The target is a disease resistance R13L4/SHOC-2-like LRR domain-containing protein from Rotaria.

Target sequence: MFNSNLNWDGIPTKIKRAIETSLEHLDEHKFILNDTNIEFIDDYCWDLITCHLKQLLYMNMAHNKLKNLPSHISNLIHLKTLNLTNNHLEKLPPAIISLSHLRILKLGHNHLCSLPRSFGSLKSLEILDLTGNDLHEDSLTNDFFQLSNIYWM

Starting binder sequence: MRRGEPLAFYEEVEVGDVRFVLASTSRDPDAPAELEIVNRRTGRRISIDAPLSVAERFFRRAVEAAREAAR

Computed backbone of the complex, before any changes:
């Protein structure tokens, strides 16, 4: 593993505190950064999160101003719950389909107009909230139908 | 689902353990509608908003698929 060049300088205080809190309760596998008005988490911050918190099961970044979720999310391979409710997301990275253990995905009240190809491959999903978005006919006819069959079974 | 607004459109169908709900505060085909599908046995839930015309077409397809699976 190589992380010798990571440092804490220049990290937004809110993100640093969230990482520190997760480290203080590492056995809970939780990262909480909700209601903090954050507009983005840059690659450096994501490297810190994935380096120190790679066993995360629960991530809450609800009630922020995030416009994008970067592909780094796929590095949290154990993630079971991802809450991104009330952000400004316009699309999801294709890498999100790599979260094969994801059970709860809350994406309500964003600006999503489509879902990634193969979204139906998230076979562990139990709760999916896509309310308050801009989804249209093409998104709901193909991938959503395939996904709905998985949920009823 | 928006609270406090009266519903102009509401449809609910149950197929086995699965409950399908389609609701809107308007009958306009382009108005937002809420679609909720809950499997009461497993607790699985999906909640989506879409234009009423789109949500209704999906609702019909999903109910039909559930009925075929229940046969």
């Amino acid at each position: 593993m190589f992380n010798s060049n990571l440092n804490w300088d220049g990290i937004p205080t809110k993100i640093k505190r969230a990482i520190e809190t997760s480290l203080e309760h590492l056995d809970e596998h939780k990262f909480i950064l909700n209601d903090t008005n954050i507009e983005f988490i840059d690659d450096y911050c994501w490297d810190l999160i994935t380096c120190h918190l790679k066993q995360l099961l629960y991530m809450n970044m609800a009630h922020n101003k995030l416009k994008n979720l970067p592909s780094h999310i796929s590095n949290l391979i154990h993630l079971k719950t991802l809450n991104l409710t009330n952000n400004h997301l316009e699309k999801l990275p294709p890498a999100i389909i790599s979260l094969s253990h994801l059970r709860i995905l809350k994406l309500g009240h964003n600006h999503l107009c489509s879902l990634p190809r193969s979204f139906g491959s998230l076979k562990s999903l139990e709760i999916l909230d896509l309310t308050g978005n801009d989804l249209h006919e093409d998104s709901l006819t193909n991938d959503f139908f395939q996904l709905s069959n998985i949920y009823w079974m | 689902m928006r609270r406090g607004e009266p519903l102009a459109f509401y449809e609910e169908v149950e197929v086995g353990d699965v409950r399908f709900v389609l609701a809107s505060t308007s009958r306009d085909p382009d108005a937002p509608a809420e679609l909720e599908i809950v499997n009461r046995r497993t607790g699985r839930r999906i909640s989506i908003d879409a234009p009423l015309s789109v949500a209704e077409r999906f609702f019909r397809r999903a109910v039909e698929a559930a009925r075929e699976a229940a046969r």

All structures and changes in binding described here are computed, not measured.

## Step 1: A65E

Predicted binding after A65E is about the same. Ala65, in the binder's first helix, rests against target Phe145, whereas glutamate only grazes target Phe145, Ser148 and Trp152. Binder Arg44 gains contact with target Ile150, and binder Asn39 loses its hydrogen bond to the target Trp152 backbone. The position appears to tolerate a charge, but the parent is kept.

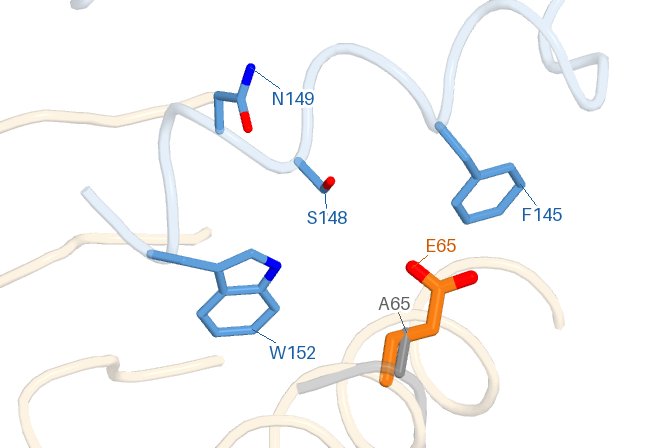
A65E near target Phe145, Ser148, Asn149 and Trp152, with the old side chain in gray, the new one in orange and target residues in blue. Dashes in these pictures mark polar contacts in a single prediction; the text follows the consensus of the predictions, so the two can differ.

## Step 2: P51M

Swapping in P51M is expected to leave a far weaker binder. Pro51, on the binder's fourth strand, has only marginal contact with target Leu135, yet the methionine variant cannot be placed reliably on the target. So small a contact does not explain the loss; proline's ring may instead hold the local backbone in shape.

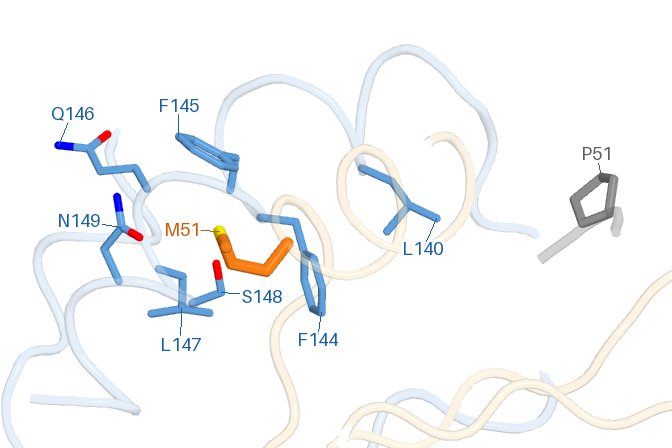
P51M superimposed on the parent's pose, with target Leu140 and Phe144 through Asn149.

## Step 3: I48E

Introduce I48E and the prediction is a steep decline in binding. Ile48, also on the fourth strand, lies against target Leu130 and Phe144. With glutamate, no dependable bound arrangement emerges, probably because a carboxylate is costly to bury among hydrophobic side chains.

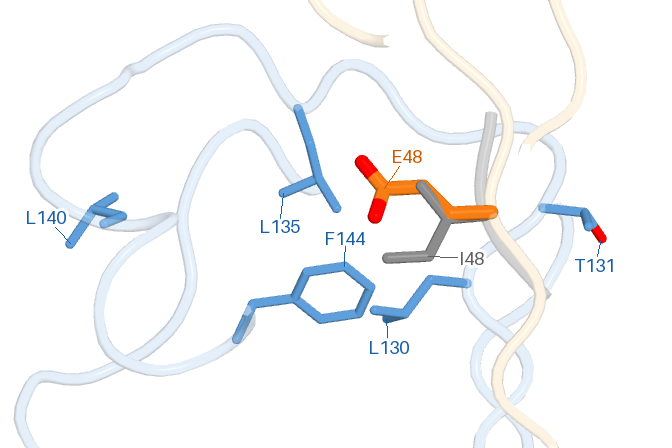
I48E with target Leu130, Thr131, Leu135, Leu140 and Phe144.

## Step 4: F58K

From what the model says, F58K likely diminishes binding. Phe58, in the binder's first helix, nestles against target Leu140, Phe144 and Phe145. Lysine still meets Leu140 and hydrogen-bonds to its backbone, but loses both phenylalanines. New contacts from binder Ile46 to target Leu147 and binder Ile48 to target Leu135 apparently cannot replace the aromatic packing.

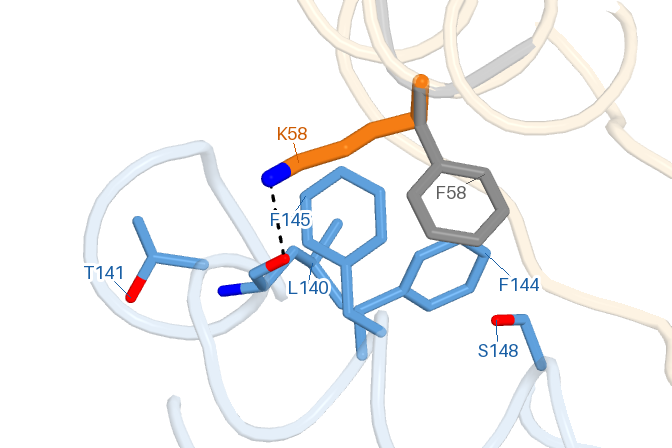
F58K with target Leu140, Thr141, Phe144, Phe145 and Ser148.

## Step 5: P51V

The predicted effect of P51V is a severe impairment. Like methionine, valine in place of the binder's proline, which just brushes target Leu135, yields no credible complex. The same result from two differently shaped hydrophobic residues supports the inference that proline matters for backbone conformation.

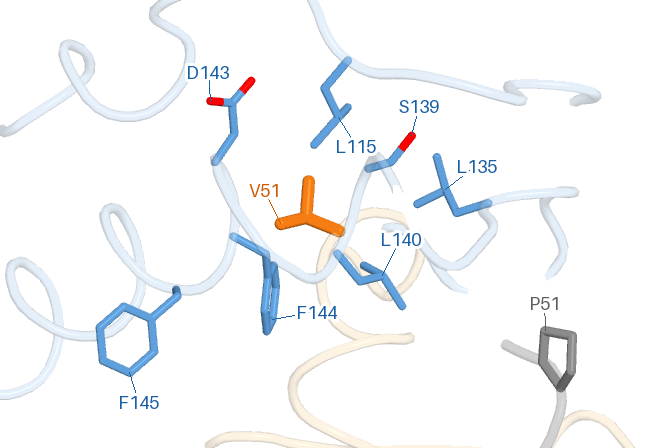
P51V superimposed on the parent's pose, with target residues including Leu135, Leu140, Phe144 and Phe145.

## Step 6: V54K

Binding after V54K is predicted to be weaker. Val54, in the binder's first helix, touches target His136 and Glu137; lysine keeps only Glu137. Despite their opposite charges, the pair forms no salt bridge, and a compact nonpolar side chain seems the better fit.

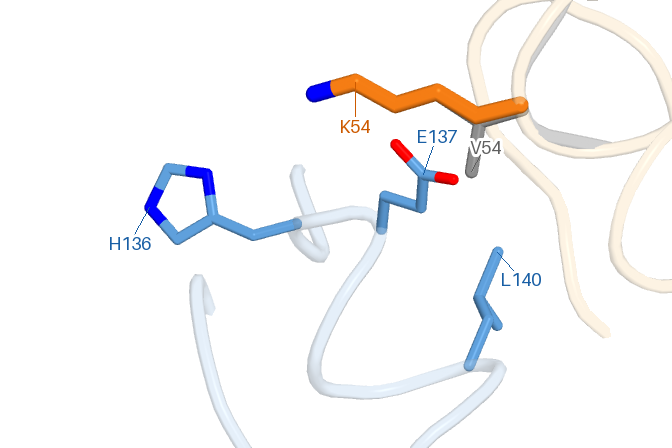
V54K with target His136, Glu137 and Leu140.

## Step 7: N39D

Swapping in N39D is expected to leave a weaker binder. Asn39, on the binder's third strand, hydrogen-bonds to the target Trp152 backbone, while aspartate leans on target Tyr151 instead. Binder Ile46 gains a backbone hydrogen bond to Tyr151, binder Arg57 and Ala66 reach target Glu137 and Trp152 respectively, and binder Ala65 leaves target Phe145. Since step 1 loses the Asn39 bond without evident cost, the negative charge may be the greater problem.

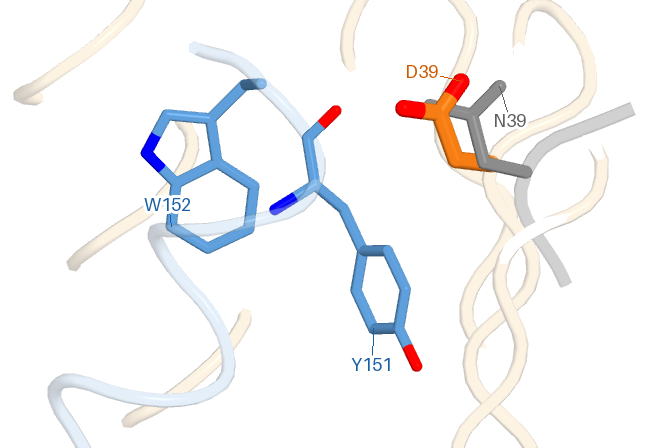
N39D with target Tyr151 and Trp152.

## Step 8: A65F

Introduce A65F and the model shows no real shift in binding. Phenylalanine keeps the binder alanine's contact with target Phe145 and extends to Asn149 and Trp152. With glutamate also neutral here, position 65 looks like a permissive edge of the interface, where extra contact adds little. The parent is retained.

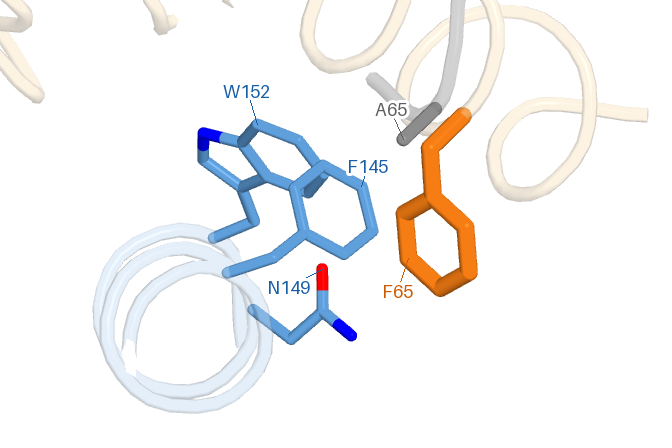
A65F with target Phe145, Asn149 and Trp152.

## Step 9: R61W

According to the model, R61W likely diminishes binding. Arginine and tryptophan at this position in the binder's first helix both lie against target Phe145, but binder Ala65, one turn along, loses its own contact with that ring. The contacts explain the result only partly; a rigid indole may fit less easily than flexible arginine.

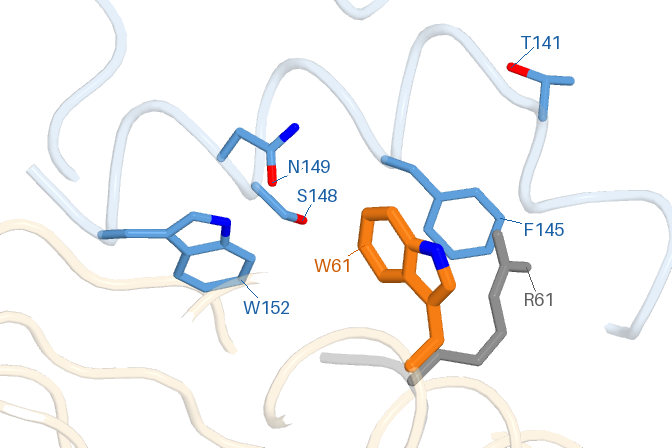
R61W with target Thr141, Phe145, Ser148, Asn149 and Trp152.

## Step 10: R45P

The forecast for R45P is a probable impairment. Arg45, on the binder's fourth strand, makes main-chain hydrogen bonds with target Glu126 and Leu128. Proline loses them and only skims Glu126; the binder shifts, and its Asn39 releases the target Trp152 backbone. Lacking an amide hydrogen, proline presumably disrupts the pairing between binder and target strands.

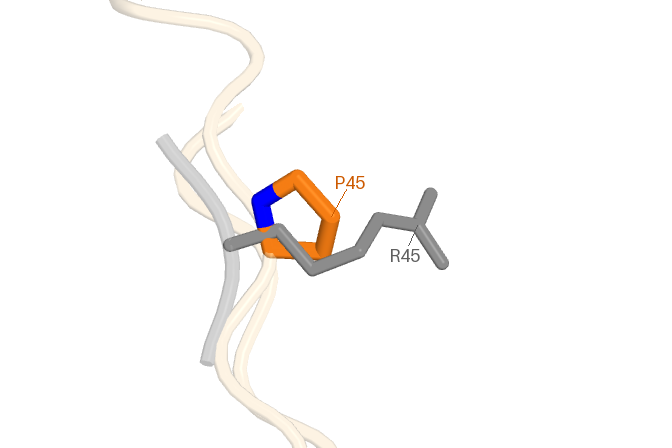
R45P with the parent laid onto the new pose, where no target residue is near enough to be drawn.

## Step 11: R45M

Computed binding after R45M is essentially unchanged. Methionine preserves the main-chain bonds to target Glu126 and Leu128. Binder Ala62 and Ala65 gain contact with target Trp152, while binder Asn39 loses its bond to that residue. Arginine's charge thus seems dispensable, and the parent stands.

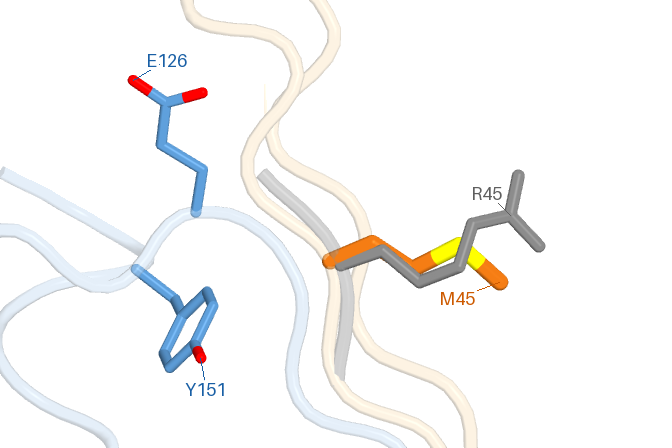
R45M with target Glu126 and Tyr151.

## Step 12: F20W

Swapping in F20W is expected to leave an equally good binder. Phe20, on the binder's second strand, has no consistent contact with the target, whereas the larger tryptophan reaches target Trp152. Binder Ile48 also gains target Leu135, but binder Asn39 loses its bond to Trp152. The changes may offset one another, and the substitution is not kept.

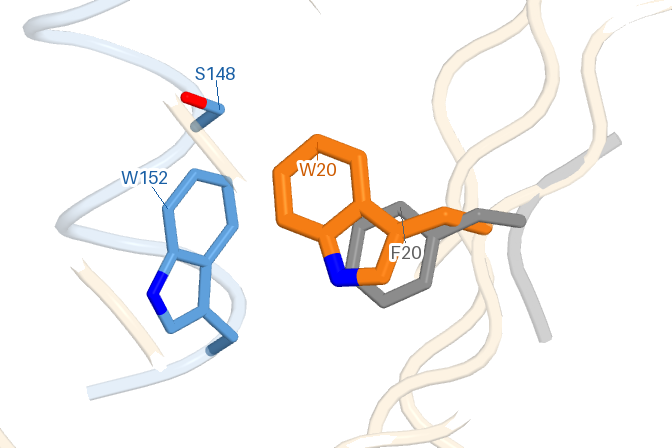
F20W with target Ser148 and Trp152.

## Step 13: R45K

Introduce R45K and predicted binding hardly moves, so the parent again stands. Lysine maintains the main-chain bonds to target Glu126 and Leu128. Binder Ala62, Ala65 and Ala66 meet target Trp152 as the binder's Asn39 bond to it lapses. Together, the substitutions at position 45 suggest that its backbone matters more than its side chain.

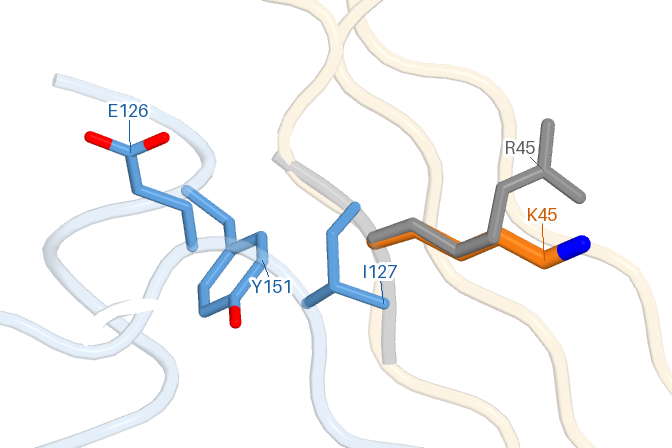
R45K with target Glu126, Ile127 and Tyr151.

## Step 14: A50E

From what the model says, A50E likely weakens binding. Ala50, on the binder's fourth strand, has only slight contact with target Leu135; glutamate presses against it and hydrogen-bonds to its backbone. Binder Arg57 gains target Glu137, and binder Phe58 gains target Leu135 and His136. These additions do not explain the decline, though placing a charge beside leucine may cost more than they return.

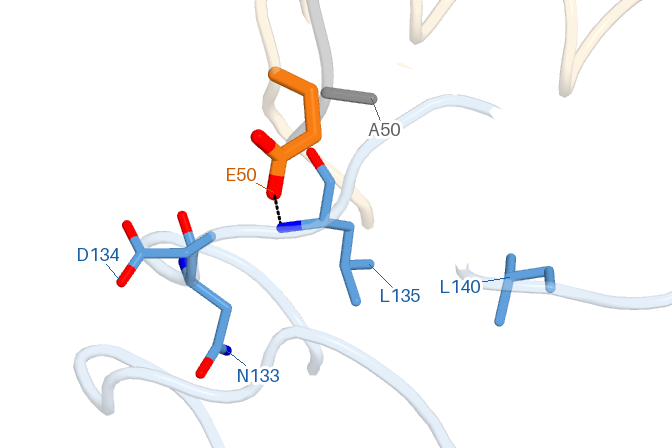
A50E with target Asn133, Asp134, Leu135 and Leu140.

## Step 15: I48L

The predicted effect of I48L is a large improvement, and this variant becomes the parent. Leucine contacts target Leu130 and Phe144, just as isoleucine does. Binder Ala62 and Ala66 gain target Trp152, and the hydrogen bond from binder Asn39 moves from the target's Trp152 backbone to that of Tyr151. Similar changes around Trp152 accompany neutral substitutions, so they hardly explain the gain. Leucine branches farther from the backbone and may simply fit this hydrophobic patch better.

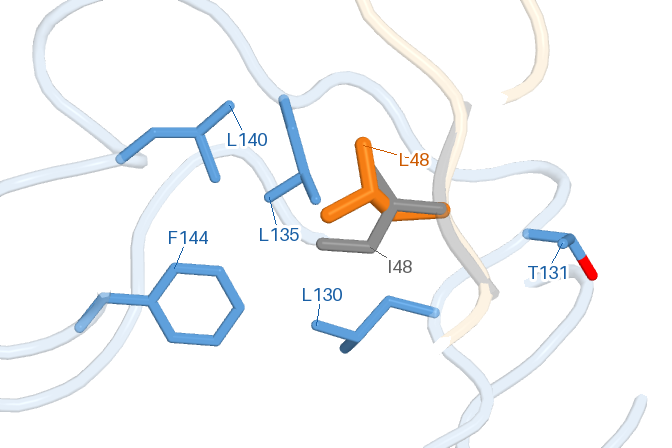
I48L with target Leu130, Thr131, Leu135, Leu140 and Phe144.

## Step 16: N39Q

Predicted binding after N39Q matches that of the new parent, which is kept. The longer amide hydrogen-bonds to the backbone of target Trp152 instead of Tyr151, while binder Val18 and Ala62 lose contact with Trp152. Either neutral amide appears to serve here, in contrast to aspartate.

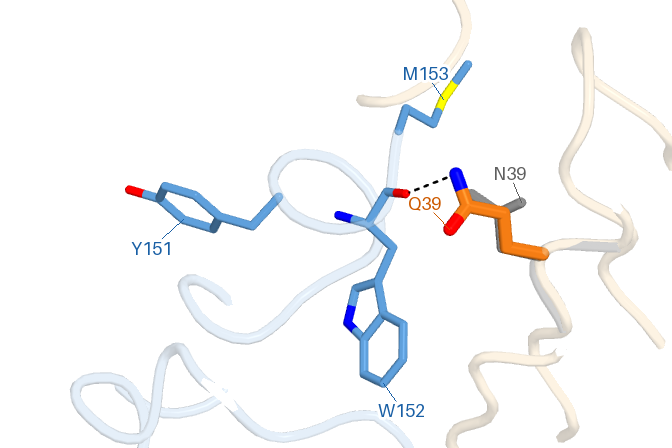
N39Q with target Tyr151, Trp152 and Met153.

## Step 17: R44E

Swapping in R44E is expected to leave a weaker binder. Arg44, on the binder's fourth strand, lies against target Glu126 and Tyr151; glutamate keeps both and adds Trp152. Binder Ile46 gains target Leu147, but binder Leu48 loses target Leu130. Repulsion from Glu126 is a plausible cause, perhaps compounded by that lost hydrophobic contact.

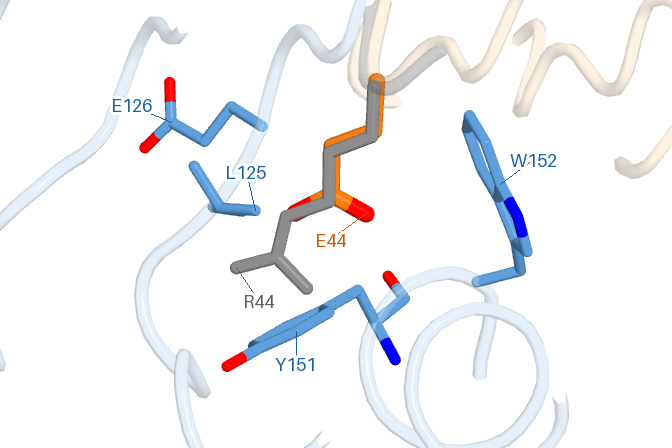
R44E with target Leu125, Glu126, Tyr151 and Trp152.

## Step 18: F58Y

Introduce F58Y and the model finds no appreciable shift in binding. Tyrosine preserves the contacts of binder Phe58 with target Leu140, Phe144 and Phe145, and turns a contact with target Ser148 into a hydrogen bond. Set against the lysine result, this suggests that the ring is what counts. The parent keeps phenylalanine.

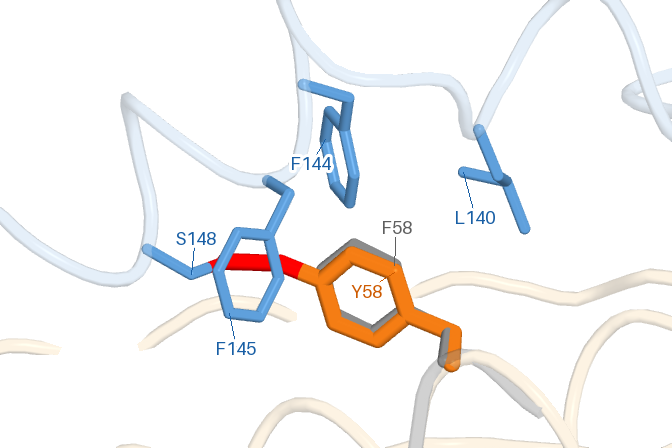
F58Y with target Leu140, Phe144, Phe145 and Ser148.

## Step 19: R57H

According to the model, R57H likely enhances binding, and it is carried forward. Arg57, in the binder's first helix, forms a salt bridge with target Glu137; histidine rests against that residue without one. Binder Ile46, Leu48 and Phe58 gain target Trp152, Leu135 and Glu137 respectively, while Leu48 and Phe58 lose target Phe144 and binder Ala62 loses Trp152. The shorter side chain may let the interface settle more favorably, although the contacts single out no cause.

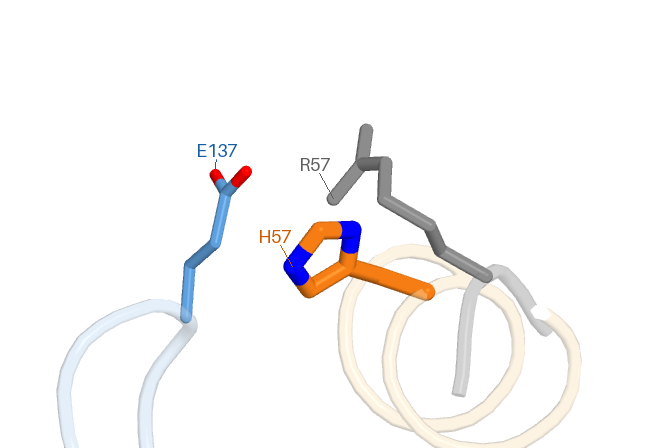
R57H with target Glu137.

## What the target asks of a binder

The best design combines I48L and R57H. Its interface is modelled with confidence, and it is predicted to bind far better than the starting design.

Final binder sequence: MRRGEPLAFYEEVEVGDVRFVLASTSRDPDAPAELEIVNRRTGRRISLDAPLSVAEHFFRRAVEAAREAAR

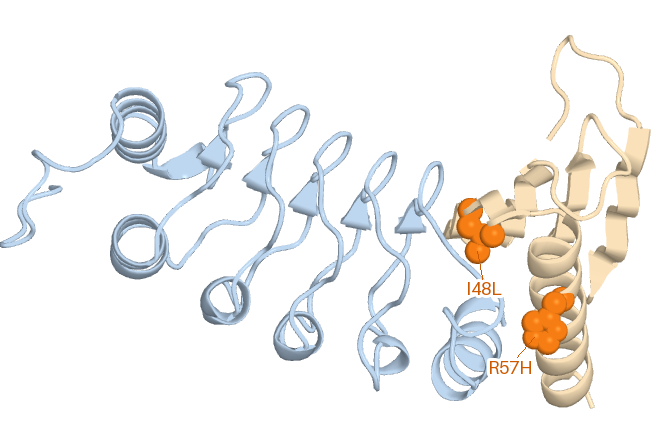
The whole final complex, with the target in pale blue, the binder in pale orange and the substituted side chains as orange spheres.

The predictions favor a binder that pairs a strand with the target and covers the adjoining hydrophobic surface. Binder positions 45 and 47 supply main-chain hydrogen bonds to target Glu126, Leu128 and Leu130, and position 45 accepts arginine, lysine or methionine. Position 48, facing target Leu130 and Leu135, does best with leucine, and position 58 needs an aromatic ring against target Leu140 and Phe145. Nonpolar binder residues Val18, Phe20, Ile37 and Ile46 gather around target Trp152.

Around this core, the predictions favor a neutral amide at binder position 39, arginine at 44 and 61, alanine at 50, proline at 51, valine at 54 and histidine at 57, with latitude at 20 and 65. They argue against acidic residues at 39, 44, 48 and 50, lysine at 54 and 58, tryptophan at 61, proline at 45, and replacing Pro51. Added contacts alone are a poor guide, since the largest predicted gain comes from reshaping a hydrophobic side chain already at the interface.